# Fitting a minibinder to an FMN reductase-like domain

The surface covered by this 89-residue minibinder was made largely of loops and an adjoining helix, with polar edges around a hydrophobic patch. It belonged to an NADPH-dependent FMN reductase-like domain-containing protein from Lactobacillaceae.

Target sequence: MKTLFLNFSKNTNGLTASLAHKSFNFNNIKTINLVNYKINPLGQKFYDDDEFKEICNEISKTDNIIIGTPIYWSSMSSYMKIFIDRMTEVMEENPFNNKKLFLVVCGTAPEDAFPHIKHVWEKISKRFNMQLVKSVSN

Starting binder: NKLSKEEREKIYAERGKAVYEKNKAELKEHGVELNDKDFKEIAKLMDVFLIKNGFEAERDNLSDDMMEDLFLMVVDYYAKGGTVESLQQ

The predicted pose of the binder on its target:
């Protein structure tokens, strides 16, 4: 079983990553730090060498996807929201098909934001035929 | 090799102050201005957060990324009136 961690924090070795690695019993987790990738917001072309499809290709090769976000302004990070918006472009080829999804959200008082972020990914999971297996916050 | 609670809190306050100074303009824009007493209280909250969330073994050797994430999250909590007692709930 291959496991991919998509890290949506600006800090690649911070609390989001630490919590993601502690929350699930996976061996050999490959990590993609979205902060290091060139991903245009939907409908924009700031980068000519956009890397969204490269990430989708890595996703298609995995069985388990861990997604992690800090709470910024009572919501997911902008890295995560941009990624979600771009998923619109891959609905037909659907690299997420049949993947197991594991959500990690971290903040000092997550009780407000965590349910809303989870709800978003519940809807996305249905749309992309993923199973949201477990969602955790600190 | 292990730090005492007091030594740890002093290091967190010093490293937290460094994070504050790097982010001072942005924090002020959001109504946050901190003094030395604040850094001491925030250091206590940071240690409690780490213990509660299973990072007890890492407390004496936090990376700069971990320190930055932790400090900024706790500052927001502290500015909203968060306490050691409420964090331990």
């Amino acid at each position: 079983m291959k496991t991919l961690f998509l890290n949506f924090s600006k800090n690649t070795n911070g609390l989001t990553a630490s919590l993601a690695h502690k929350s699930f019993n996976f061996n050999n987790i490959k990590t993609i730090n979205l902060v290091n990738y060139k991903i245009n917001p939907l409908g924009q072309k700031f980068y000519d060498d956009d890397e969204f499809k490269e990430i989708c290709n890595e996703i298609s090769k995995t069985d388990n996807i861990i997604i992690g976000t800090p709470i910024y302004w009572s919501s997911m990070s902008s890295y995560m929201k941009i990624f979600i918006d771009r998923m619109t472009e891959v609905m037909e080829e659907n690299p997420f098909n049949n993947k197991k999804l594991f959500l990690v959200v971290c903040g000092t008082a997550p009780e407000d934001a965590f349910p809303h972020i989870k709800h978003v990914w519940e809807k996305i999971s249905k749309r992309f035929n993923m199973q949201l297996v477990k969602s955790v916050s600190n | 090799n292990k730090l005492s609670k007091e030594e740890r809190e002093k290091i967190y306050a010093e490293r937290g102050k460094a994070v504050y100074e790097k982010n001072k303009a942005e924090l002020k824009e959001h109504g946050v201005e901190l003094n030395d007493k604040d850094f001491k209280e925030i250091a206590k909250l940071m240690d409690v957060f780490l213990i509660k969330n299973g990072f007890e073994a890492e407390r004496d050797n936090l990376s700069d990324d971990m320190m930055e994430d932790l400090f900024l999250m706790v500052v927001d909590y502290y500015a909203k009136g968060g306490t050691v007692e409420s964090l331990q709930q």

At the outset, the binder's fourth helix ran from the target's Lys10–Gly14 loop, past Leu15, to the Cys106–Ala109 stretch, while its second and third helices also closed on Leu15. All structures and effects on binding described here were computed, and none was measured. Each mutant was made from the incumbent, the best design up to that point, and compared with it.

## 1. H30F, F49T, N53L, E68H

Binder His30 rested on target Trp73, Phe49 on target Leu15, Thr108 and Asn138, and Asn53 on that same asparagine. Binder Glu68 paired with target Lys10 and hydrogen-bonded to Asn11. Predicted binding deteriorated after these mutations, and the starting design stayed. No reliable pose emerged, though losing both an aromatic ring and a salt bridge could have been costly.

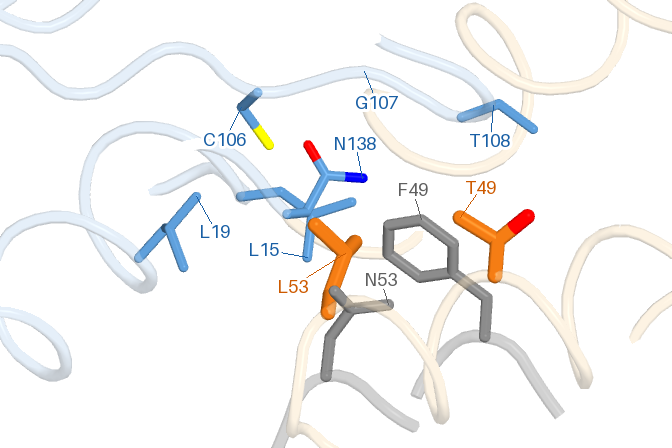
N53L and F49T near target Leu15, Thr108 and Asn138, with old side chains gray, new ones orange and target residues blue. Throughout, dashed lines are the polar contacts of just the one model drawn; the discussion ignores those that don't recur across predictions.

## 2. K37E, N53S, A57E

Of these binder residues, only Asn53 in helix 2 touched the target consistently, at Asn138. Modelled binding came out stronger, and the mutant became the incumbent. Ser53 added a hydrogen bond to target Asn138, while neither glutamate found a steady partner. The hydroxyl may have suited that polar, terminal residue, although the binder's added negative charge could also have contributed.

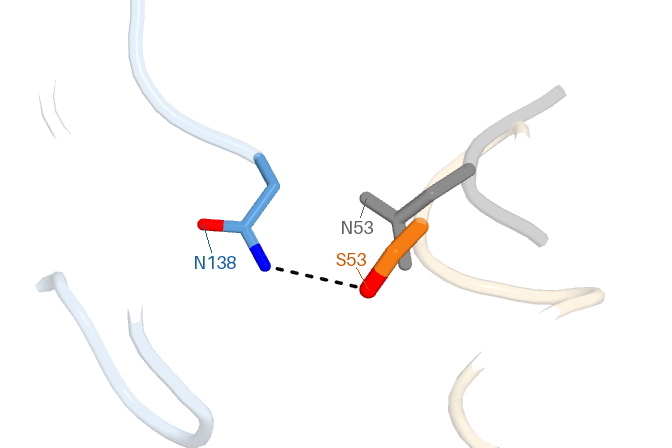
N53S beside target Asn138.

## 3. S53L, M66L, L70I

Binder Ser53 hydrogen-bonded to target Asn138; in helix 4, Met66 lay against target Gly14 and Leu15, which binder Leu70 only grazed. The mutations seemed to hurt predicted binding badly and were dropped. The complex could not be modelled with confidence. Leucine at 53 cannot make a side-chain hydrogen bond, and at 66 it may have fitted less well than flexible methionine.

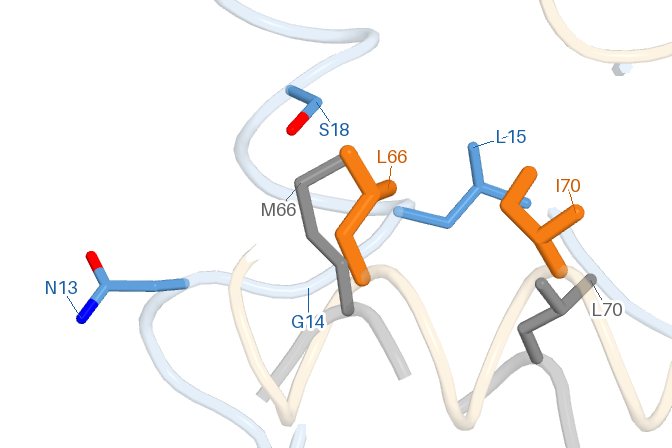
M66L and L70I around target Gly14 and Leu15.

## 4. F49N, D65L, E68S

Binder Phe49 covered target Leu15, Gly107 and Thr108. Binder Asp65 hydrogen-bonded to the backbone of target Thr12 and Asn13, and Glu68 engaged target Lys10 and Asn11. Computed affinity was far lower than the incumbent's, and no trustworthy pose was found. The set probably mismatched both surfaces, making a hydrophobic contact polar while stripping carboxylates from a loop rich in hydrogen-bond donors.

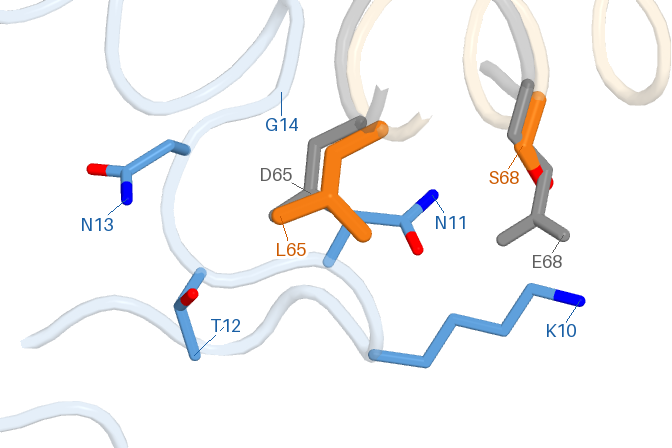
D65L and E68S along the target loop from Lys10 to Gly14.

## 5. F49M, L70Y, L72F

Binder Phe49 sat on the target's Leu15 patch, whereas Leu70 and Leu72 merely brushed target Leu15 and Lys10, respectively. Predicted affinity fell steeply, so the incumbent stood. With no dependable pose, the cause was uncertain; new rings on helix 4 may have crowded the binder's own packing.

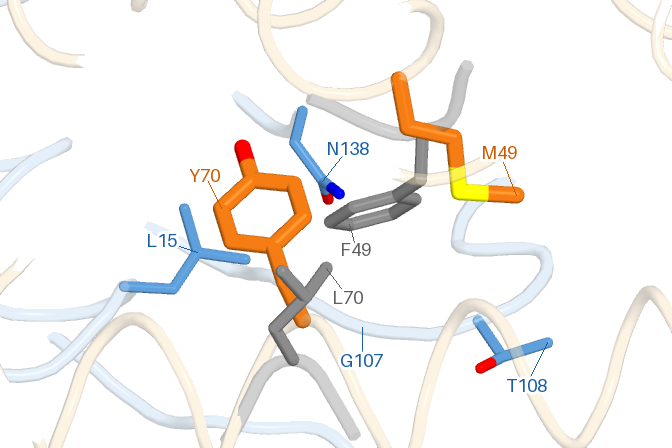
F49M and L70Y near target Leu15, Gly107 and Thr108.

## 6. L70A, D76E

Both sites lay on binder helix 4, where Leu70 skimmed target Leu15 and Asp76 had no lasting partner. Predicted binding improved, and both mutations were carried forward. Ala70 stayed marginal, but Glu76 leaned on target Trp73 and hydrogen-bonded to the backbone of Trp73 and Ser74. Binder Lys80 also reached target Ser74, although Glu68 lost its salt bridge to target Lys10. The longer acid may have reached this loop more easily, or the smaller alanine may have let the helix settle.

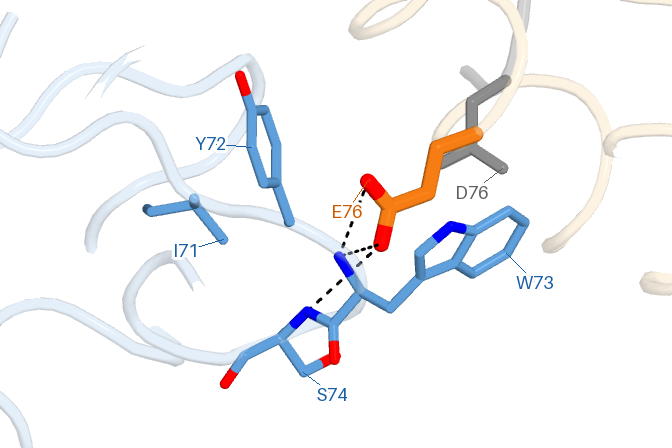
D76E beside target Tyr72, Trp73 and Ser74.

## 7. F49L, M73I, E76D

Binder Phe49 covered the target's Leu15 patch, Met73 lay against target Pro70 and Cys106, and Glu76 held the target's Trp73 loop. Modelled binding came out much weaker, and the mutations were discarded. No convincing pose remained to inspect. Each replacement shortened a contacting side chain, so their combined reach may have been insufficient.

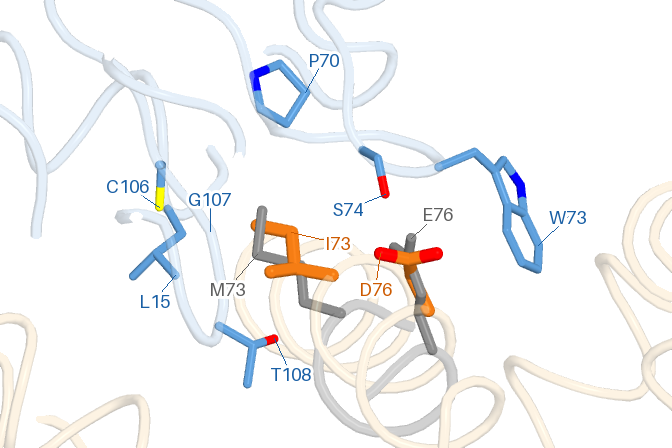
M73I and E76D near target Pro70, Trp73, Ser74 and Cys106.

## 8. E58Y, R59M, K80E, L87M

In binder helix 3, Glu58 formed a salt bridge with target Lys22, and Arg59 had no steady contact. Binder Lys80 hydrogen-bonded to target Ser74, and Leu87 hardly reached target Thr108. The set seemed to help predicted binding and became the incumbent.

Met87 now nestled against target Thr108, and binder Phe55 shifted from target Ser18 to Cys106. Tyr58 and Glu80 only grazed target Ser18 and Ser74, and Met59 made no regular contact. Better packing may have outweighed the lost polar bonds, but the contacts explained the gain only partly.

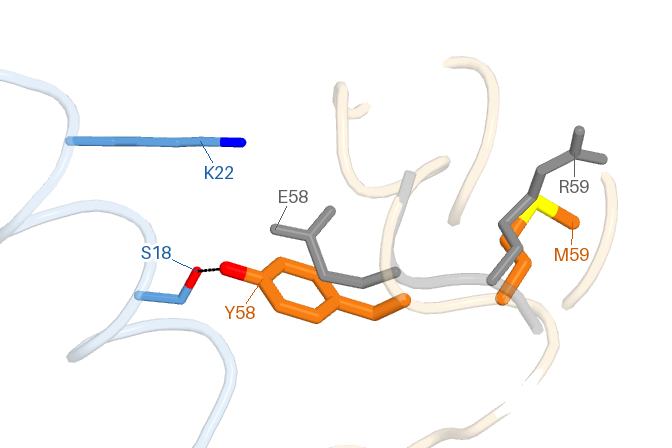
E58Y and R59M near target Ser18 and Lys22.

## 9. F49N, D69F, E80P

Binder Asp69 hydrogen-bonded to target Asn11 and the backbone of Leu15, Phe49 covered the neighboring patch, and Glu80 just touched target Ser74. Expected affinity was much lower, leaving the incumbent in place. The mutant had no credible pose. An acid is well suited to exposed amides at the start of a target helix, which phenylalanine cannot satisfy; the lost ring at 49 and a proline in helix 4 were further suspects.

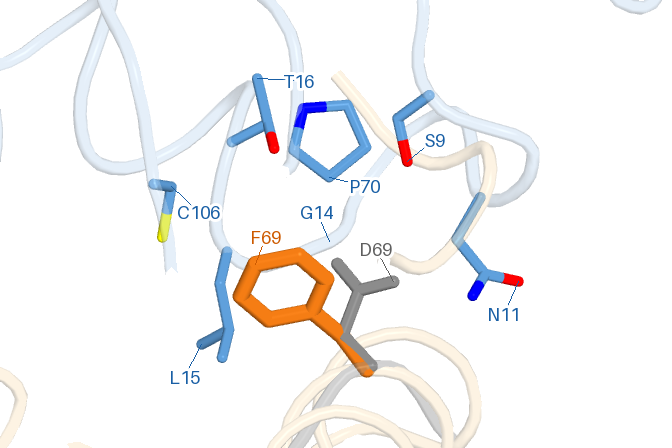
D69F, laid onto the earlier design's pose, among target Asn11, Gly14, Leu15 and Thr16.

## 10. H30T, Y58F, S63A, E76V

Binder His30 and Glu76 both contacted target Trp73, while Tyr58 and Ser63 lightly touched target Ser18 and Asn13. Computed affinity dropped sharply, and the mutant was set aside. None of the new side chains held a steady contact, and binder Asp65 loosened on target Asn11 and Asn13. Releasing the tryptophan at both positions was a plausible cause.

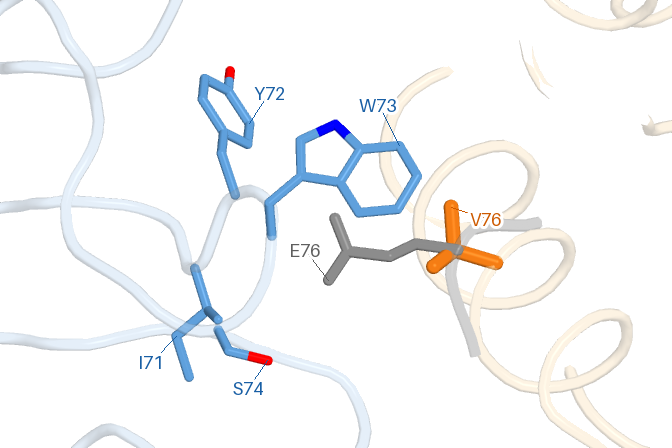
E76V beside target Tyr72, Trp73 and Ser74.

## 11. F49W, S53Q, G54D

Binder Phe49 lay over target Leu15, Gly107 and Thr108, Ser53 bonded to target Asn138, and the backbone of loop residue Gly54 bonded to target Lys22. Predicted binding deteriorated greatly, so nothing was kept. Trp49 gained a hydrogen bond to the target's Thr108 backbone and Gln53 retained target Asn138, but Asp54 scarcely met the lysine. Binder Phe55 and Met87 also lost packing. The larger ring may have displaced its neighbors, or the loop may have needed glycine's flexibility.

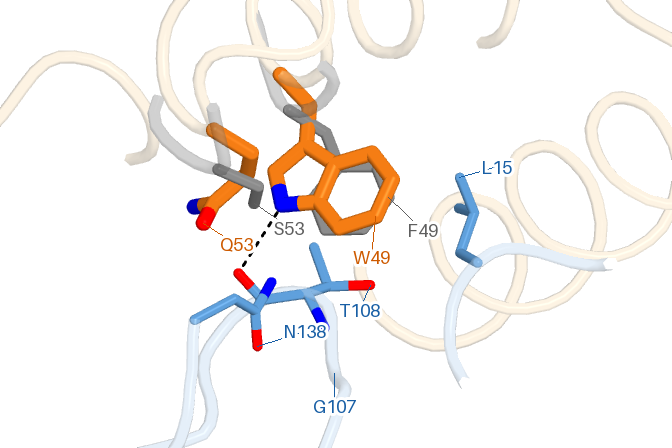
F49W and S53Q near target Leu15, Thr108 and Asn138.

## 12. A70M, E76S

Binder Ala70 was at the fringe of target Leu15, and Glu76 bonded to the backbone of target Trp73. Modelled binding came out far weaker than for the incumbent, which stayed. Ser76 still touched the tryptophan but made no hydrogen bond, and Met70 added little contact. Binder Glu68 and Asp69 both lost their bonds to target Asn11, suggesting that helix 4 had shifted.

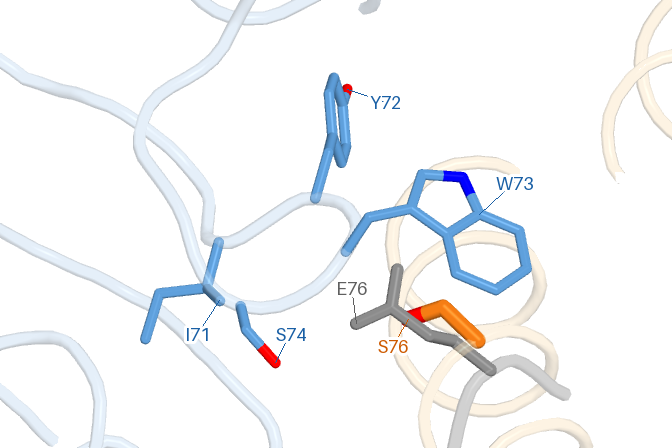
E76S next to target Trp73 and Ser74.

## 13. E68R, E76M

These glutamates of binder helix 4 hydrogen-bonded to target Asn11 and the Trp73 backbone, respectively. Replacing them seemed to hurt predicted binding severely, and the pair was rejected. Arg68 kept the bond to target Asn11, but Met76 lost steady contact and binder Asp65 loosened. A new salt bridge from binder Lys52 to target Glu111 did not compensate. Methionine presumably offered length without the acceptor chemistry that the backbone needed.

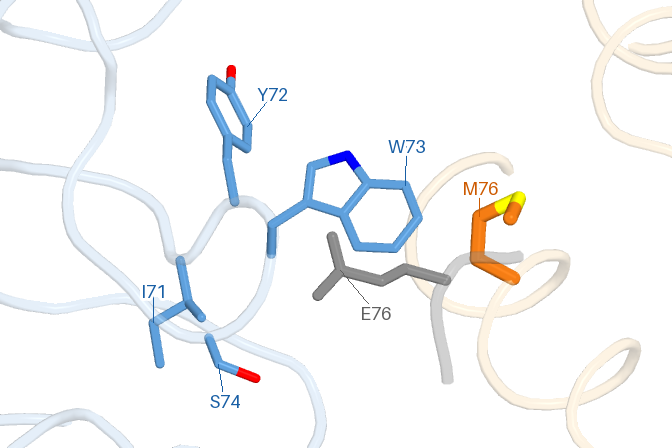
E76M facing target Tyr72, Trp73 and Ser74.

## 14. F49S, F55A, D69S, E76D

Binder Phe49 and Phe55 flanked target Leu15, Asp69 bonded to its backbone and to target Asn11, and Glu76 held target Trp73. Computed affinity was far lower, and the incumbent remained. Ser49 and Ala55 made only glancing contacts, and Ser69 kept the backbone bond but lost the one to target Asn11. Asp76 preserved the Trp73 contacts, showing that the shorter acid could reach. Removing both aromatic rings was the likelier cause.

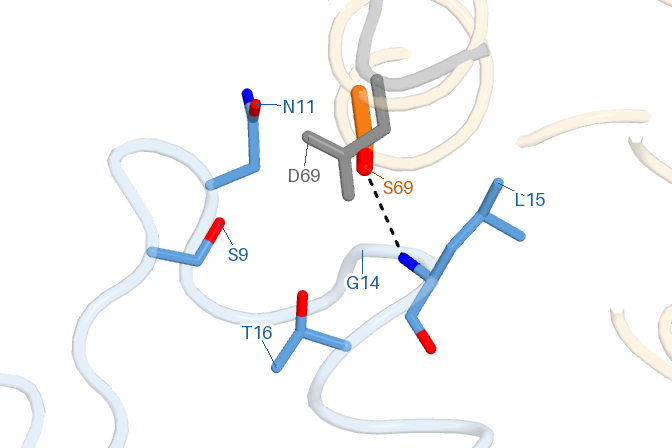
D69S among target Asn11, Gly14 and Leu15.

## 15. F55Y, M66V, L72N

Binder Phe55 contacted target Leu15 and Cys106, Met66 spanned target Gly14 and Leu15, and Leu72 brushed target Lys10. Predicted affinity slipped a long way, and these mutations were not retained. Tyr55 traded target Cys106 for Ser18, Val66 no longer reached target Gly14, and Asn72 stayed peripheral. Binder Asp65 again loosened. The added hydroxyl may have suited the patch poorly, and both valine and asparagine tend to destabilize helices.

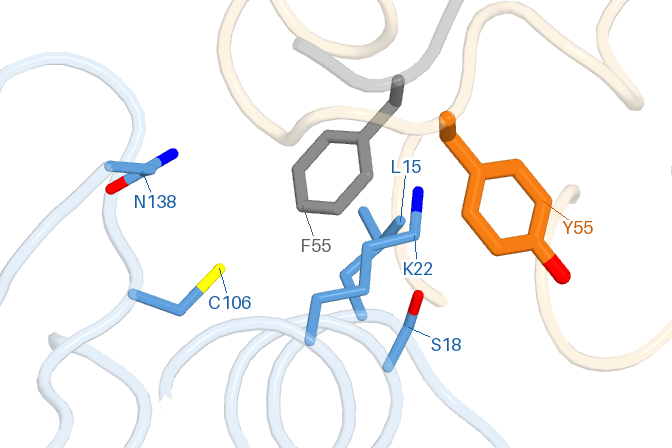
F55Y near target Leu15, Ser18 and Cys106.

## 16. V19A, S53R, E80D

Binder Val19 in helix 1 had no steady target contact, Ser53 bonded to target Asn138, and Glu80 skimmed target Ser74. Predicted binding improved, and the mutant took over as incumbent.

Arg53 hydrogen-bonded to the backbone of target Thr108 and Asn138, lay along Pro110 and formed a salt bridge with Glu111. Binder Glu57 now paired with target Lys22, and Tyr58 settled onto target Ser18 and Lys22. Ala19 and Asp80 had no steady contacts, so the arginine's reach and charge were the probable explanation, although it was never tested alone.

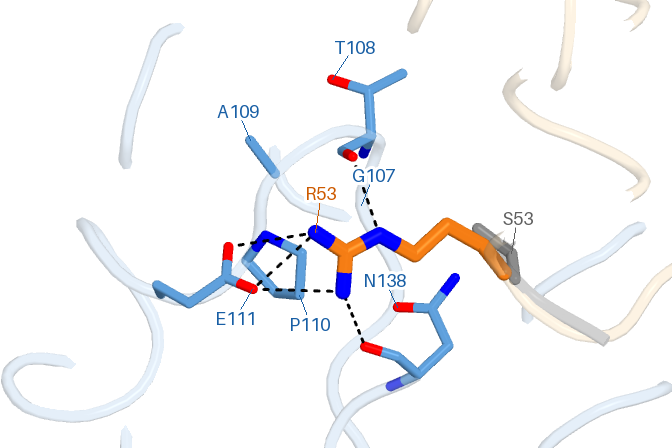
S53R among target Thr108, Pro110, Glu111 and Asn138.

## The resulting design

Mutant 16 was the best overall, with a confidently modelled interface and far better predicted binding than the start. It carried V19A, K37E, N53R, A57E, E58Y, R59M, L70A, D76E, K80D and L87M.

Final binder: NKLSKEEREKIYAERGKAAYEKNKAELKEHGVELNDEDFKEIAKLMDVFLIKRGFEEYMDNLSDDMMEDAFLMVVEYYADGGTVESMQQ

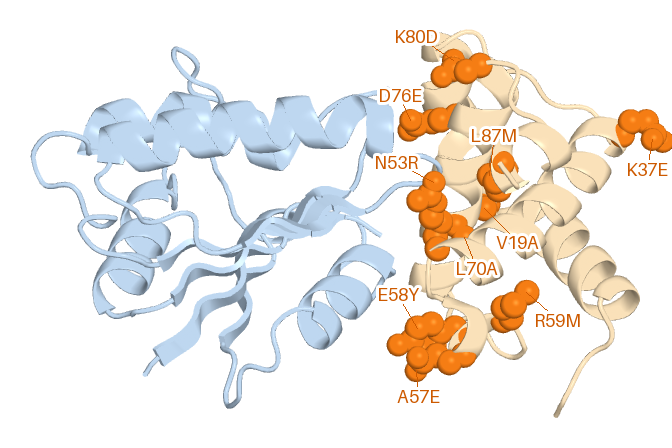
The whole final complex, with the target pale blue, the binder pale orange and side chains that differ from the start shown as orange spheres.

## What this target wants from a binder

The predictions favored a hydrophobic center, with binder Phe49, Phe55 and Met66 around target Leu15, Met73 against target Pro70 and Cys106, and Tyr77 on target Thr108. They also favored acids along helix 4: Asp65, Glu68 and Asp69 for the target's Asn11–Leu15 segment, and Glu76, supported by His30, for target Trp73. At the rim, the preferred arrangement matched charges, with binder Arg53 facing target Glu111 and binder Glu57 facing target Lys22, beside Tyr58 and the backbone of Gly54.

The changes to avoid, by the same predictions, were replacing the central phenylalanines or methionines, removing the helix 4 carboxylates, and putting leucine at binder position 53 or bulk at 70. Since every mutant combined several mutations, these preferences remained inferences about individual positions.